Student: What is the starting design, and how does it sit on its target?

Tutor: It is a nanobody against PyrR from Gammaproteobacteria, the bifunctional pyr operon transcriptional regulator and uracil phosphoribosyltransferase. All the structures and binding effects we discuss are computed, and none is measured.

Student: So we begin with this target sequence: MSNALPDIEPLLETLATEVAAMIDAEGSERCALVGIHQGGAWLARALQQRLALSAEPGTLDIAFYRDDLALGGMQADVRPTRMPINIDGQVIILVDDILYTGRTIRAALNEIFDYGRPAGVRLAVLLERPGRDLPIQADIAAHHIDLPPRQRVKLRGPDPLHLVIEEARS

And this nanobody: EVQLQESGGGLVQAGGSLRLSCAASGSSVSGLFTGWYRQAPGKQREVVAVIRKDGGTNYVDSVKGRFTISRDNAKNTVYLQMNSLKPEDTAVYYCNVIIRDGRVRSEWGKGTLVTVSS

Computed backbone of the complex, before any changes:
């Protein structure tokens, strides 16, 4: 009861609504959805399905661009990065589950620009937390969540997608 | 205030046809992202067909070739023509419009029931 999280379905609806509006504004032929593994990739698939987008979303594995020293899980379930064949001149809608420090997004931007020269990158996230280490903000955030420093929120899935709060020690 | 009213649902035998209508008031649907979605009992709401701002359309695979989404800007109405209906098409059908009047938001109709009997 305490620490209740928002239901995932209203958040997915908000995210899909705002992404659809962005695609309409930019032009559907100019946009490509790209999700950051794992949660962002799950969300990008859910958006593709909800909006009946014809193109399969791209995916990013950011392992080579991370600036933390965490080991273990980085290679366990990693899938290769899969980008649209030609991203030059396109607007990339970069999808991730949680925006916190911005370090994941910095890594994703490094990787995207290795593949080409997009006309722009827009950031869409399910959740946004305070605590940026970098001057990075989302163009779309379905929800803002403020957690104690010892807690983090995680998206689990893919079936079903749901949010959990994890504590380091409580 | 935007209101959406679906109509055209009903009981039909397999192989039959229905035409759903979504009449909008309070805002024009011209140039708006509009979709038809459906929810069968015990299942999640799923996309059926969309028509985008530029008039482009997309369909879920299970209805492709049988269903057609269209928009009549003069009547401020979006249609779903459903042909070759199957029992699996039984659901409540909802229309959805994405509105931009200051803020981006989604508006849903109340739904219309389609029942396809064998």
């Amino acid at each position: 009861m305490s620490n209740a999280l928002p239901d995932i379905e209203p958040l997915l609806e908000t995210l899909a609504t705002e992404v659809a509006a962005m695609i309409d504004a930019e032009g559907s032929e100019r946009c490509a959805l790209v999700g950051i593994h794992q949660g962002g990739a799950w969300l990008a698939r859910a958006l593709q399905q909800r909006l009946a987008l014809s193109a399969e979303p791209g995916t990013l594995d950011i392992a080579f661009y991370r600036d933390d020293l965490a080991l273990g899980g980085m290679q366990a379930d990693v899938r290769p990065t899969r980008m649209p064949i030609n991203i030059d001149g396109q607007v990339i809608i970069l999808v991730d589950d949680i925006l916190y420090t911005g370090r994941t997004i910095r890594a994703a931007l490094n990787e995207i620009f290795d593949y080409g020269r997009p006309a722009g990158v827009r950031l869409a996230v399910l959740l946004e937390r305070p605590g940026r280490d970098l001057p990075i903000q989302a163009d779309i955030a379905a929800h803002h969540i403020d957690l104690p420093p010892r807690q983090r929120v995680k998206l689990r899935g893919p079936d079903p997608l749901h949010l959990v709060i994890e504590e380091a020690r409580s | 205030e935007v209101q959406l009213q679906e109509s055209g649902g009903g009981l039909v035998q397999a192989g039959g046809s229905l035409r759903l209508s979504c009449a909008a008031s309070g805002s024009s649907v011209s140039g708006l992202f509009t979709g038809w979605y459906r929810q069968a009992p015990g299942k999640q709401r799923e996309v059926v067909a969309v028509i985008r701002k530029d008039g482009g359309t997309n369909y879920v695979d299970s209805v492709k070739g049988r269903f057609t989404i269209s928009r009549d800007n003069a009547k401020n109405t979006v249609y779903l023509q459903m042909n070759s209906l199957k029992p699996e098409d039984t659901a409540v059908y909802y229309c959805n419009v994405i509105i931009r009047d200051g803020r981006v938001r989604s508006e849903w109709g109340k739904g219309t029931l389609v029942t396809v009997s064998s």

Tutor: Yes, with each chain numbered sequentially, without an antibody numbering scheme. The nanobody lies across two target helices and their adjoining loops. Its CDR3 residues Ile98, Arg100, Val104 and Ser106 cover the helix bearing Thr17 and Ala21, while framework Trp108 hydrogen-bonds to the target's Glu13.

In CDR1, Phe33 rests against the target's Ala20 and Leu51, and in CDR2, Arg52 and Lys53 meet the target's Ser28 and Asp24, respectively. The binder's Val47, Val50 and Asn58 gather around the target's Ala52, and its Tyr37 hydrogen-bonds to the backbone of the target's Arg50.

Student: The first round takes aspartate 54 to valine, in CDR2. What happens?

Tutor: It is predicted to bind far worse, so the starting design remains the incumbent, our best so far. Asp54 only grazes the target's Ser28, yet with valine there is no reliable pose to inspect. A greasy, branched side chain may suit this loop poorly, but so light a contact does not explain so large a loss.

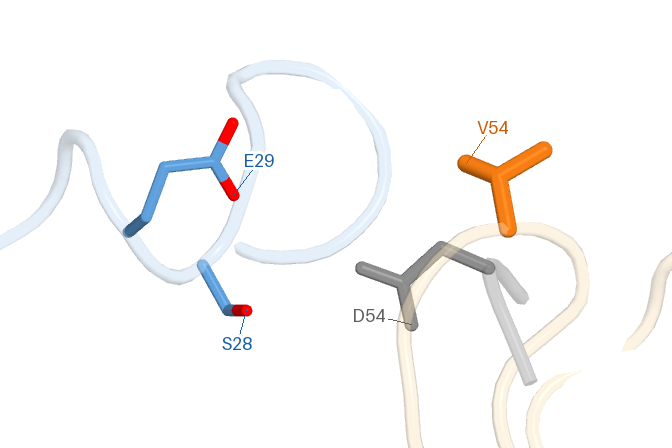
Aspartate 54 to valine near the target's Ser28 and Glu29, with the old side chain gray, the new one orange and target residues blue. The close-ups each come from a single predicted structure, whose polar contacts are dashed; the text goes by what most predictions agree on, which may be fewer bonds.

Student: What about glycine 56 to asparagine, in the same loop?

Tutor: It scores about level with the incumbent, which stays. Gly56 has no lasting contact, whereas asparagine hydrogen-bonds to the target's Ser28, and the binder's Arg52 gains a bond to the backbone of the target's Leu51. New hydrogen bonds may merely replace those made with water, for little net gain.

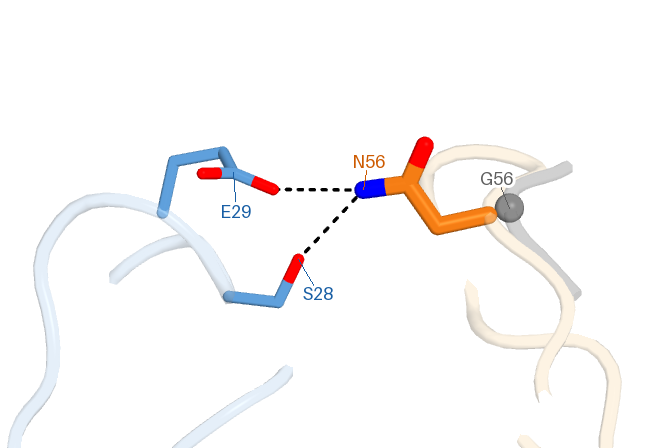
Glycine 56 to asparagine, with the target's Ser28 and Glu29.

Student: And serine 106 to isoleucine, in CDR3?

Tutor: That is predicted to diminish binding sharply, and it is dropped. Serine sits against the target's Thr17, while isoleucine lies against Glu13 instead. The binder's Phe33 and Val47 pick up contacts with the target's Asp24 and Arg50, but these do not compensate. A bulky hydrocarbon probably fits badly between a threonine and a charged glutamate.

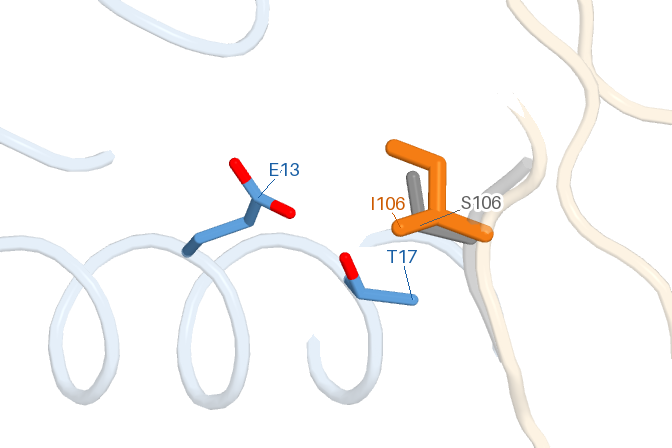
Serine 106 to isoleucine, with the target's Glu13 and Thr17.

Student: How does threonine 34 to serine fare, in CDR1?

Tutor: It is predicted to bind better and becomes the incumbent. Neither residue keeps up any contact with the target. However, the neighboring Phe33 now leans on the target's Asp24, and the binder's Ser106 hydrogen-bonds to the target's Thr17. Removing a methyl group may let the nanobody settle differently, though any such effect is indirect.

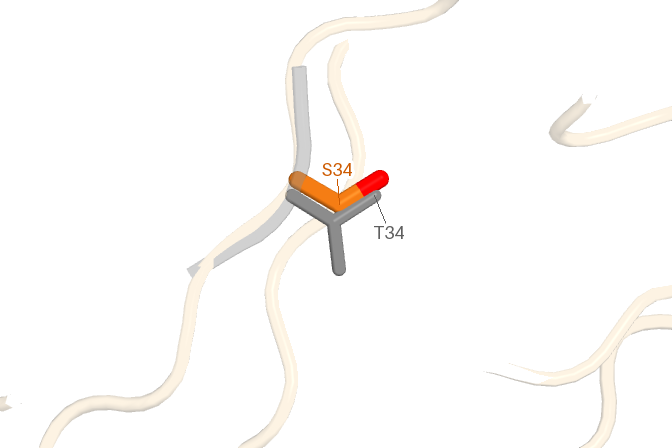
Threonine 34 to serine, with no target residue close enough to be drawn.

Student: With Ser34 in place, what does lysine 53 to arginine do in CDR2?

Tutor: It scores below the incumbent, so lysine stays. Both residues lie against the target's Asp24 and bond to it through their own backbone, and both carry a positive charge. The visible difference is distant, where the binder's Ser106 loses its bond to the target's Thr17. The local contacts do not explain the preference.

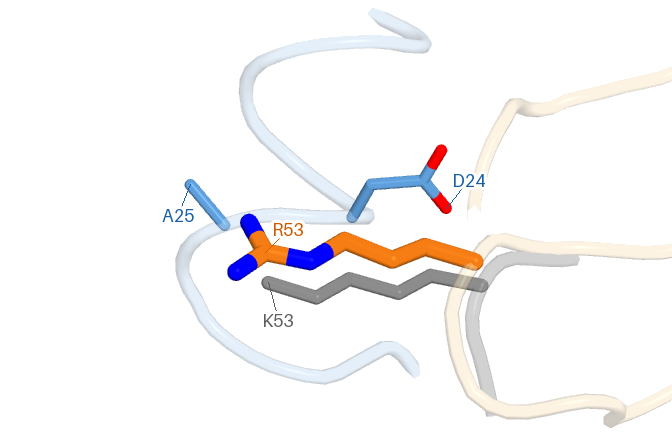
Lysine 53 to arginine, with the target's Asp24 and Ala25.

Student: Next is arginine 105 to tyrosine, in CDR3.

Tutor: This mutation is predicted to boost binding and is carried forward. Either side chain only brushes the target's Thr17. Elsewhere, the binder's Tyr37 now rests against the target's Arg50 and gains a hydrogen bond to it, as does the binder's Asn96. The Phe33 and Ser106 contacts gained with Ser34 drop away. The benefit seems indirect, perhaps from better engagement of Arg50.

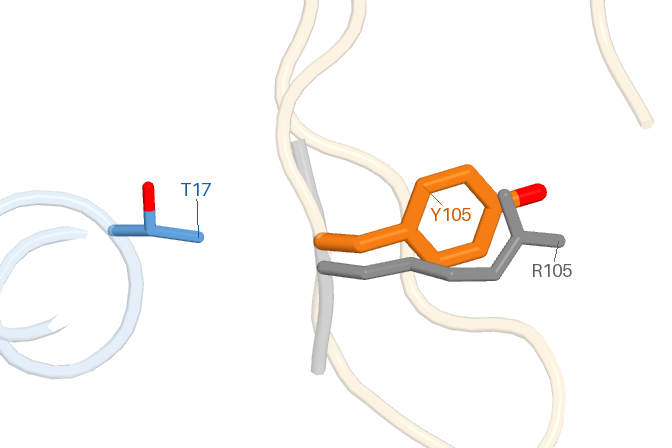
Arginine 105 to tyrosine, with the target's Thr17.

Student: Now that we carry Ser34 and Tyr105, what comes of arginine 52 to tryptophan, in CDR2?

Tutor: It scores above the incumbent and replaces it. By this stage the arginine hardly reaches the target's Ser28. Tryptophan spreads across the target's Ala20, Ile23, Ser28, Leu51 and Leu53, a mostly hydrophobic patch that plausibly suits a broad ring better than a charged chain.

The binder's Asp54 also gains a hydrogen bond to the backbone of the target's Ser28, and its Ile98 reaches the target's Ala20, although its Asn58 gives up a bond to the backbone of the target's Ala52.

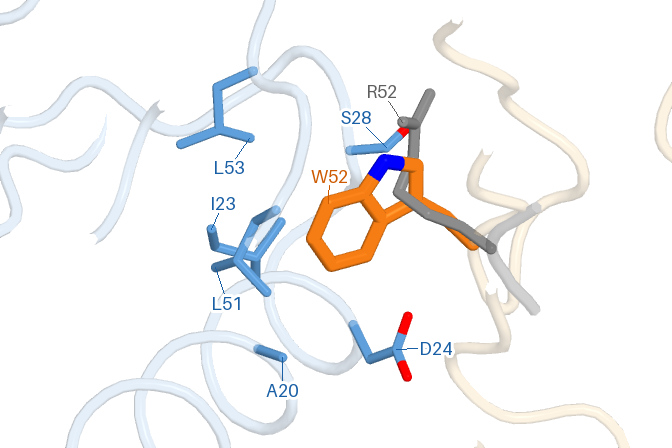
Arginine 52 to tryptophan, with the target's Ala20, Ile23, Asp24, Ser28, Leu51 and Leu53.

Student: What if we then take tryptophan 52 to leucine?

Tutor: Leucine is predicted to bind much worse, so Trp52 stays. Of the target residues under the ring, it keeps only Ser28. The binder's Asn58 regains its bond, but Ile98 leaves the target's Ala20. Taken with the arginine result, this suggests that being hydrophobic is not enough: the side chain needs the size and shape to cover the patch.

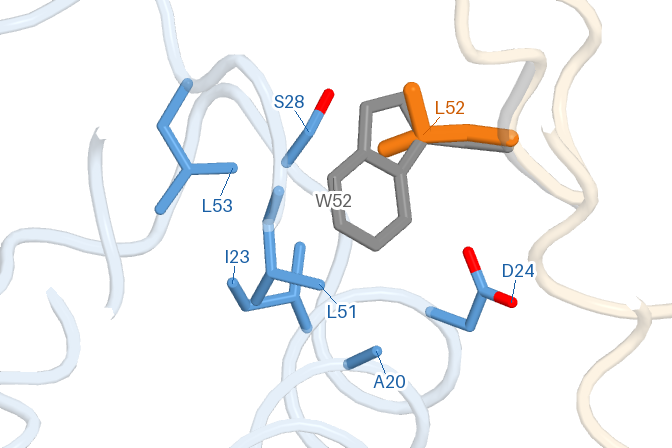
Tryptophan 52 to leucine, with the target's Ala20, Ile23, Asp24, Ser28, Leu51 and Leu53.

Student: How about phenylalanine 33 to histidine, in CDR1?

Tutor: The prediction is for diminished binding, and the incumbent holds. Histidine still touches the target's Ala20 and keeps its own backbone bond to the target's Asp24, but loses Leu51. The binder's Tyr37 also loosens its hold on the target's Arg50, which Val47 now touches, and the binder's Val50 leaves the target's Ala52. A smaller, more polar ring is probably a poorer partner for this nonpolar surface.

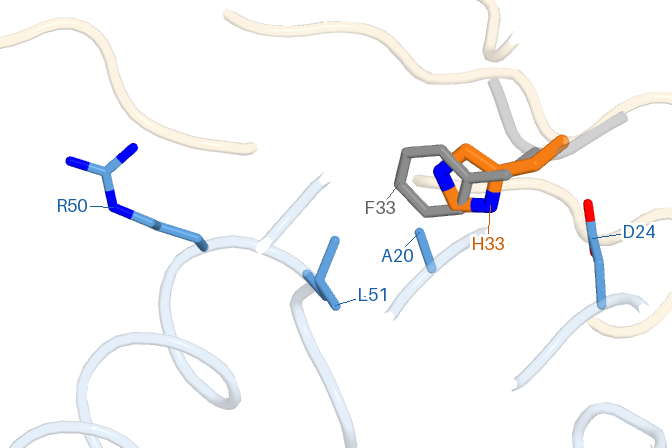
Phenylalanine 33 to histidine, with the target's Ala20, Asp24, Arg50 and Leu51.

Student: And valine 104 to proline, in CDR3?

Tutor: Predicted binding is essentially unchanged, and valine is retained. Valine covers the target's Thr17 and Ala21, and proline only Ala21. The binder's Arg103 gains a salt bridge with the target's Glu18, while Tyr37, Val47 and Val50 change contacts just as they do with His33. The gains and losses may cancel.

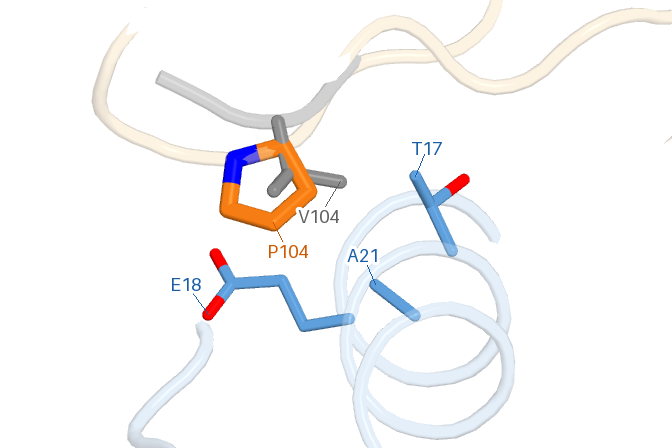
Valine 104 to proline, with the target's Thr17, Glu18 and Ala21.

Student: What happens with tyrosine 105 to serine?

Tutor: It scores about the same as the incumbent, so Tyr105 remains. Serine skims the target's Thr17 as tyrosine does, and nothing else changes. The ring therefore seems dispensable, and the earlier gain may owe more to removing arginine than to adding tyrosine.

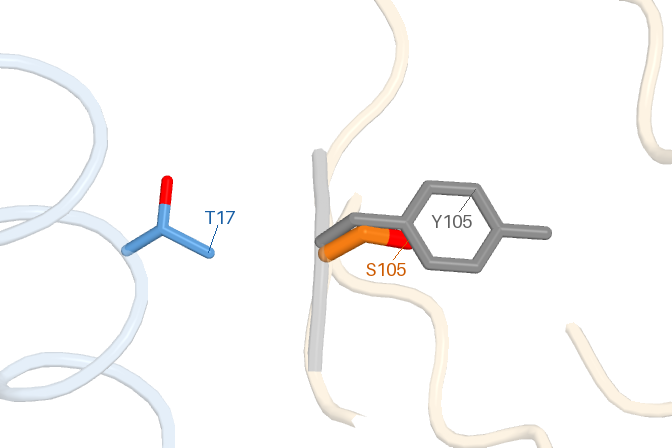
Tyrosine 105 to serine, with the target's Thr17.

Student: Does valine 50 to alanine, in CDR2, make a difference?

Tutor: Predicted binding hardly moves, and the incumbent stays. Valine sits against the target's Ala52, whereas alanine only just reaches that residue and Leu51. The valine contact apparently contributes little.

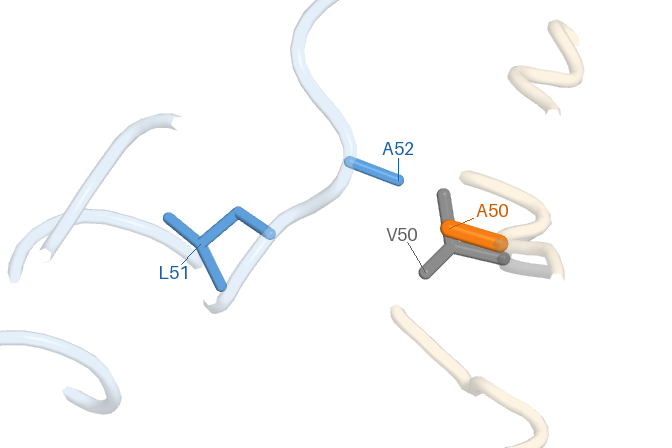
Valine 50 to alanine, with the target's Leu51 and Ala52.

Student: What about serine 106 to histidine?

Tutor: This one is predicted to bind worse and is not kept. In the incumbent, serine hydrogen-bonds to both Glu13 and Thr17 of the target. Histidine keeps the bond and contact with Thr17 but loses Glu13.

Farther off, the binder's Phe33 comes away from the target's Ala20 and Leu51, and Tyr37 loses its bond to the backbone of the target's Arg50, though Val47 gains a contact there. Since isoleucine also scores below serine, I infer that there is little room here, even for a polar replacement.

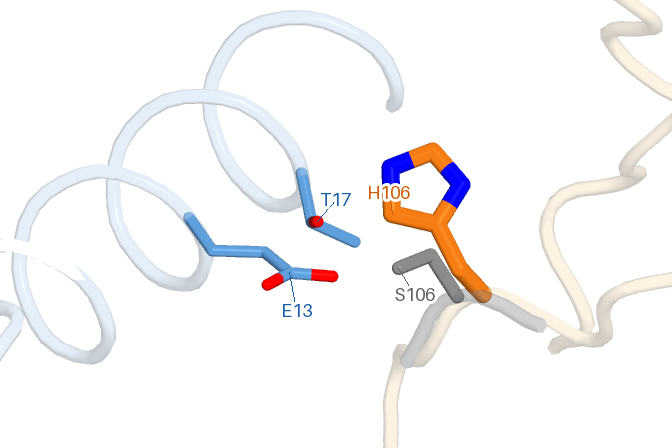
Serine 106 to histidine, with the target's Glu13 and Thr17.

Student: How does serine 30 to isoleucine turn out, in CDR1?

Tutor: There is no clear change in predicted binding, so serine stays. Neither residue makes a steady contact with the target, and the added hydrophobic surface seems to have nothing to bury itself against.

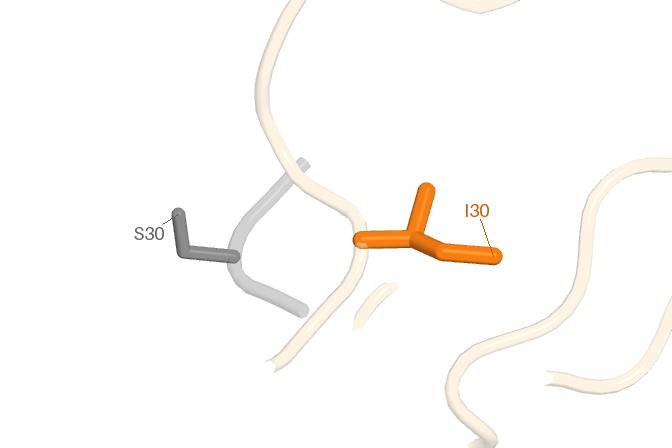
Serine 30 to isoleucine, with the old binder laid onto the new pose and no target residue close enough to be drawn.

Student: And valine 50 to tyrosine?

Tutor: Tyrosine scores below the incumbent and is set aside. It gives up valine's contact with the target's Ala52 and only grazes Ala20 and Leu51. The binder's Phe33 shifts from the target's Leu51 toward Ala21 and Asp24, losing its backbone bond to Asp24. Tyr37 loses a bond to the target's Arg50 as Val47 comes into contact with it. Because alanine is tolerated, the likely problem is a large ring crowding its neighbors.

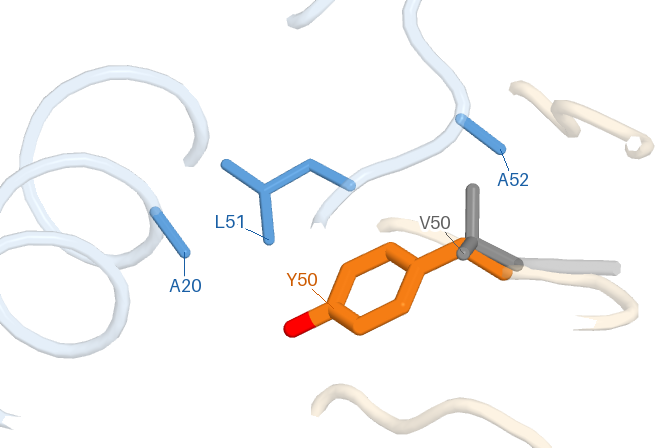
Valine 50 to tyrosine, with the target's Ala20, Leu51 and Ala52.

Student: Which design comes out best overall?

Tutor: The one combining threonine 34 to serine, arginine 105 to tyrosine and arginine 52 to tryptophan. It is predicted to bind far better than the start, and its modelled interface is confident.

Its sequence is: EVQLQESGGGLVQAGGSLRLSCAASGSSVSGLFSGWYRQAPGKQREVVAVIWKDGGTNYVDSVKGRFTISRDNAKNTVYLQMNSLKPEDTAVYYCNVIIRDGRVYSEWGKGTLVTVSS

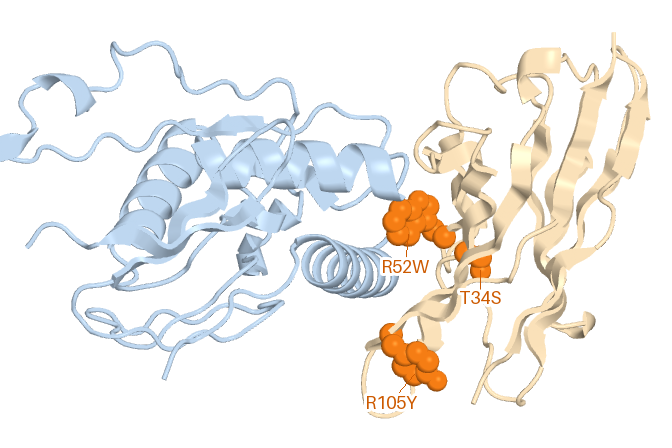
The whole final complex, with the target pale blue, the binder pale orange and the side chains that differ from the start shown as orange spheres.

Student: So what does this target want from a binder?

Tutor: The predictions favor aromatic cover for its hydrophobic patch: the binder's Trp52 over the target's Ala20, Ile23, Leu51 and Leu53, with Phe33 alongside. Around that, they favor the binder's small, polar Ser106 by the target's Glu13 and Thr17, and its Lys53 and Asp54 by the target's Asp24 and Ser28.

The best design also holds the target's Arg50 with Tyr37, Asn96 and Trp108, and lays Ile98 and Val104 along the target's Thr17 helix, though of these only Val104 is varied. Away from close contact, the predictions prefer serine to threonine at binder position 34, and tyrosine to arginine at 105, where serine does about as well.

On the binder, they argue against bulk at 50 or 106, leucine or arginine at 52, histidine at 33, arginine at 53 and valine at 54.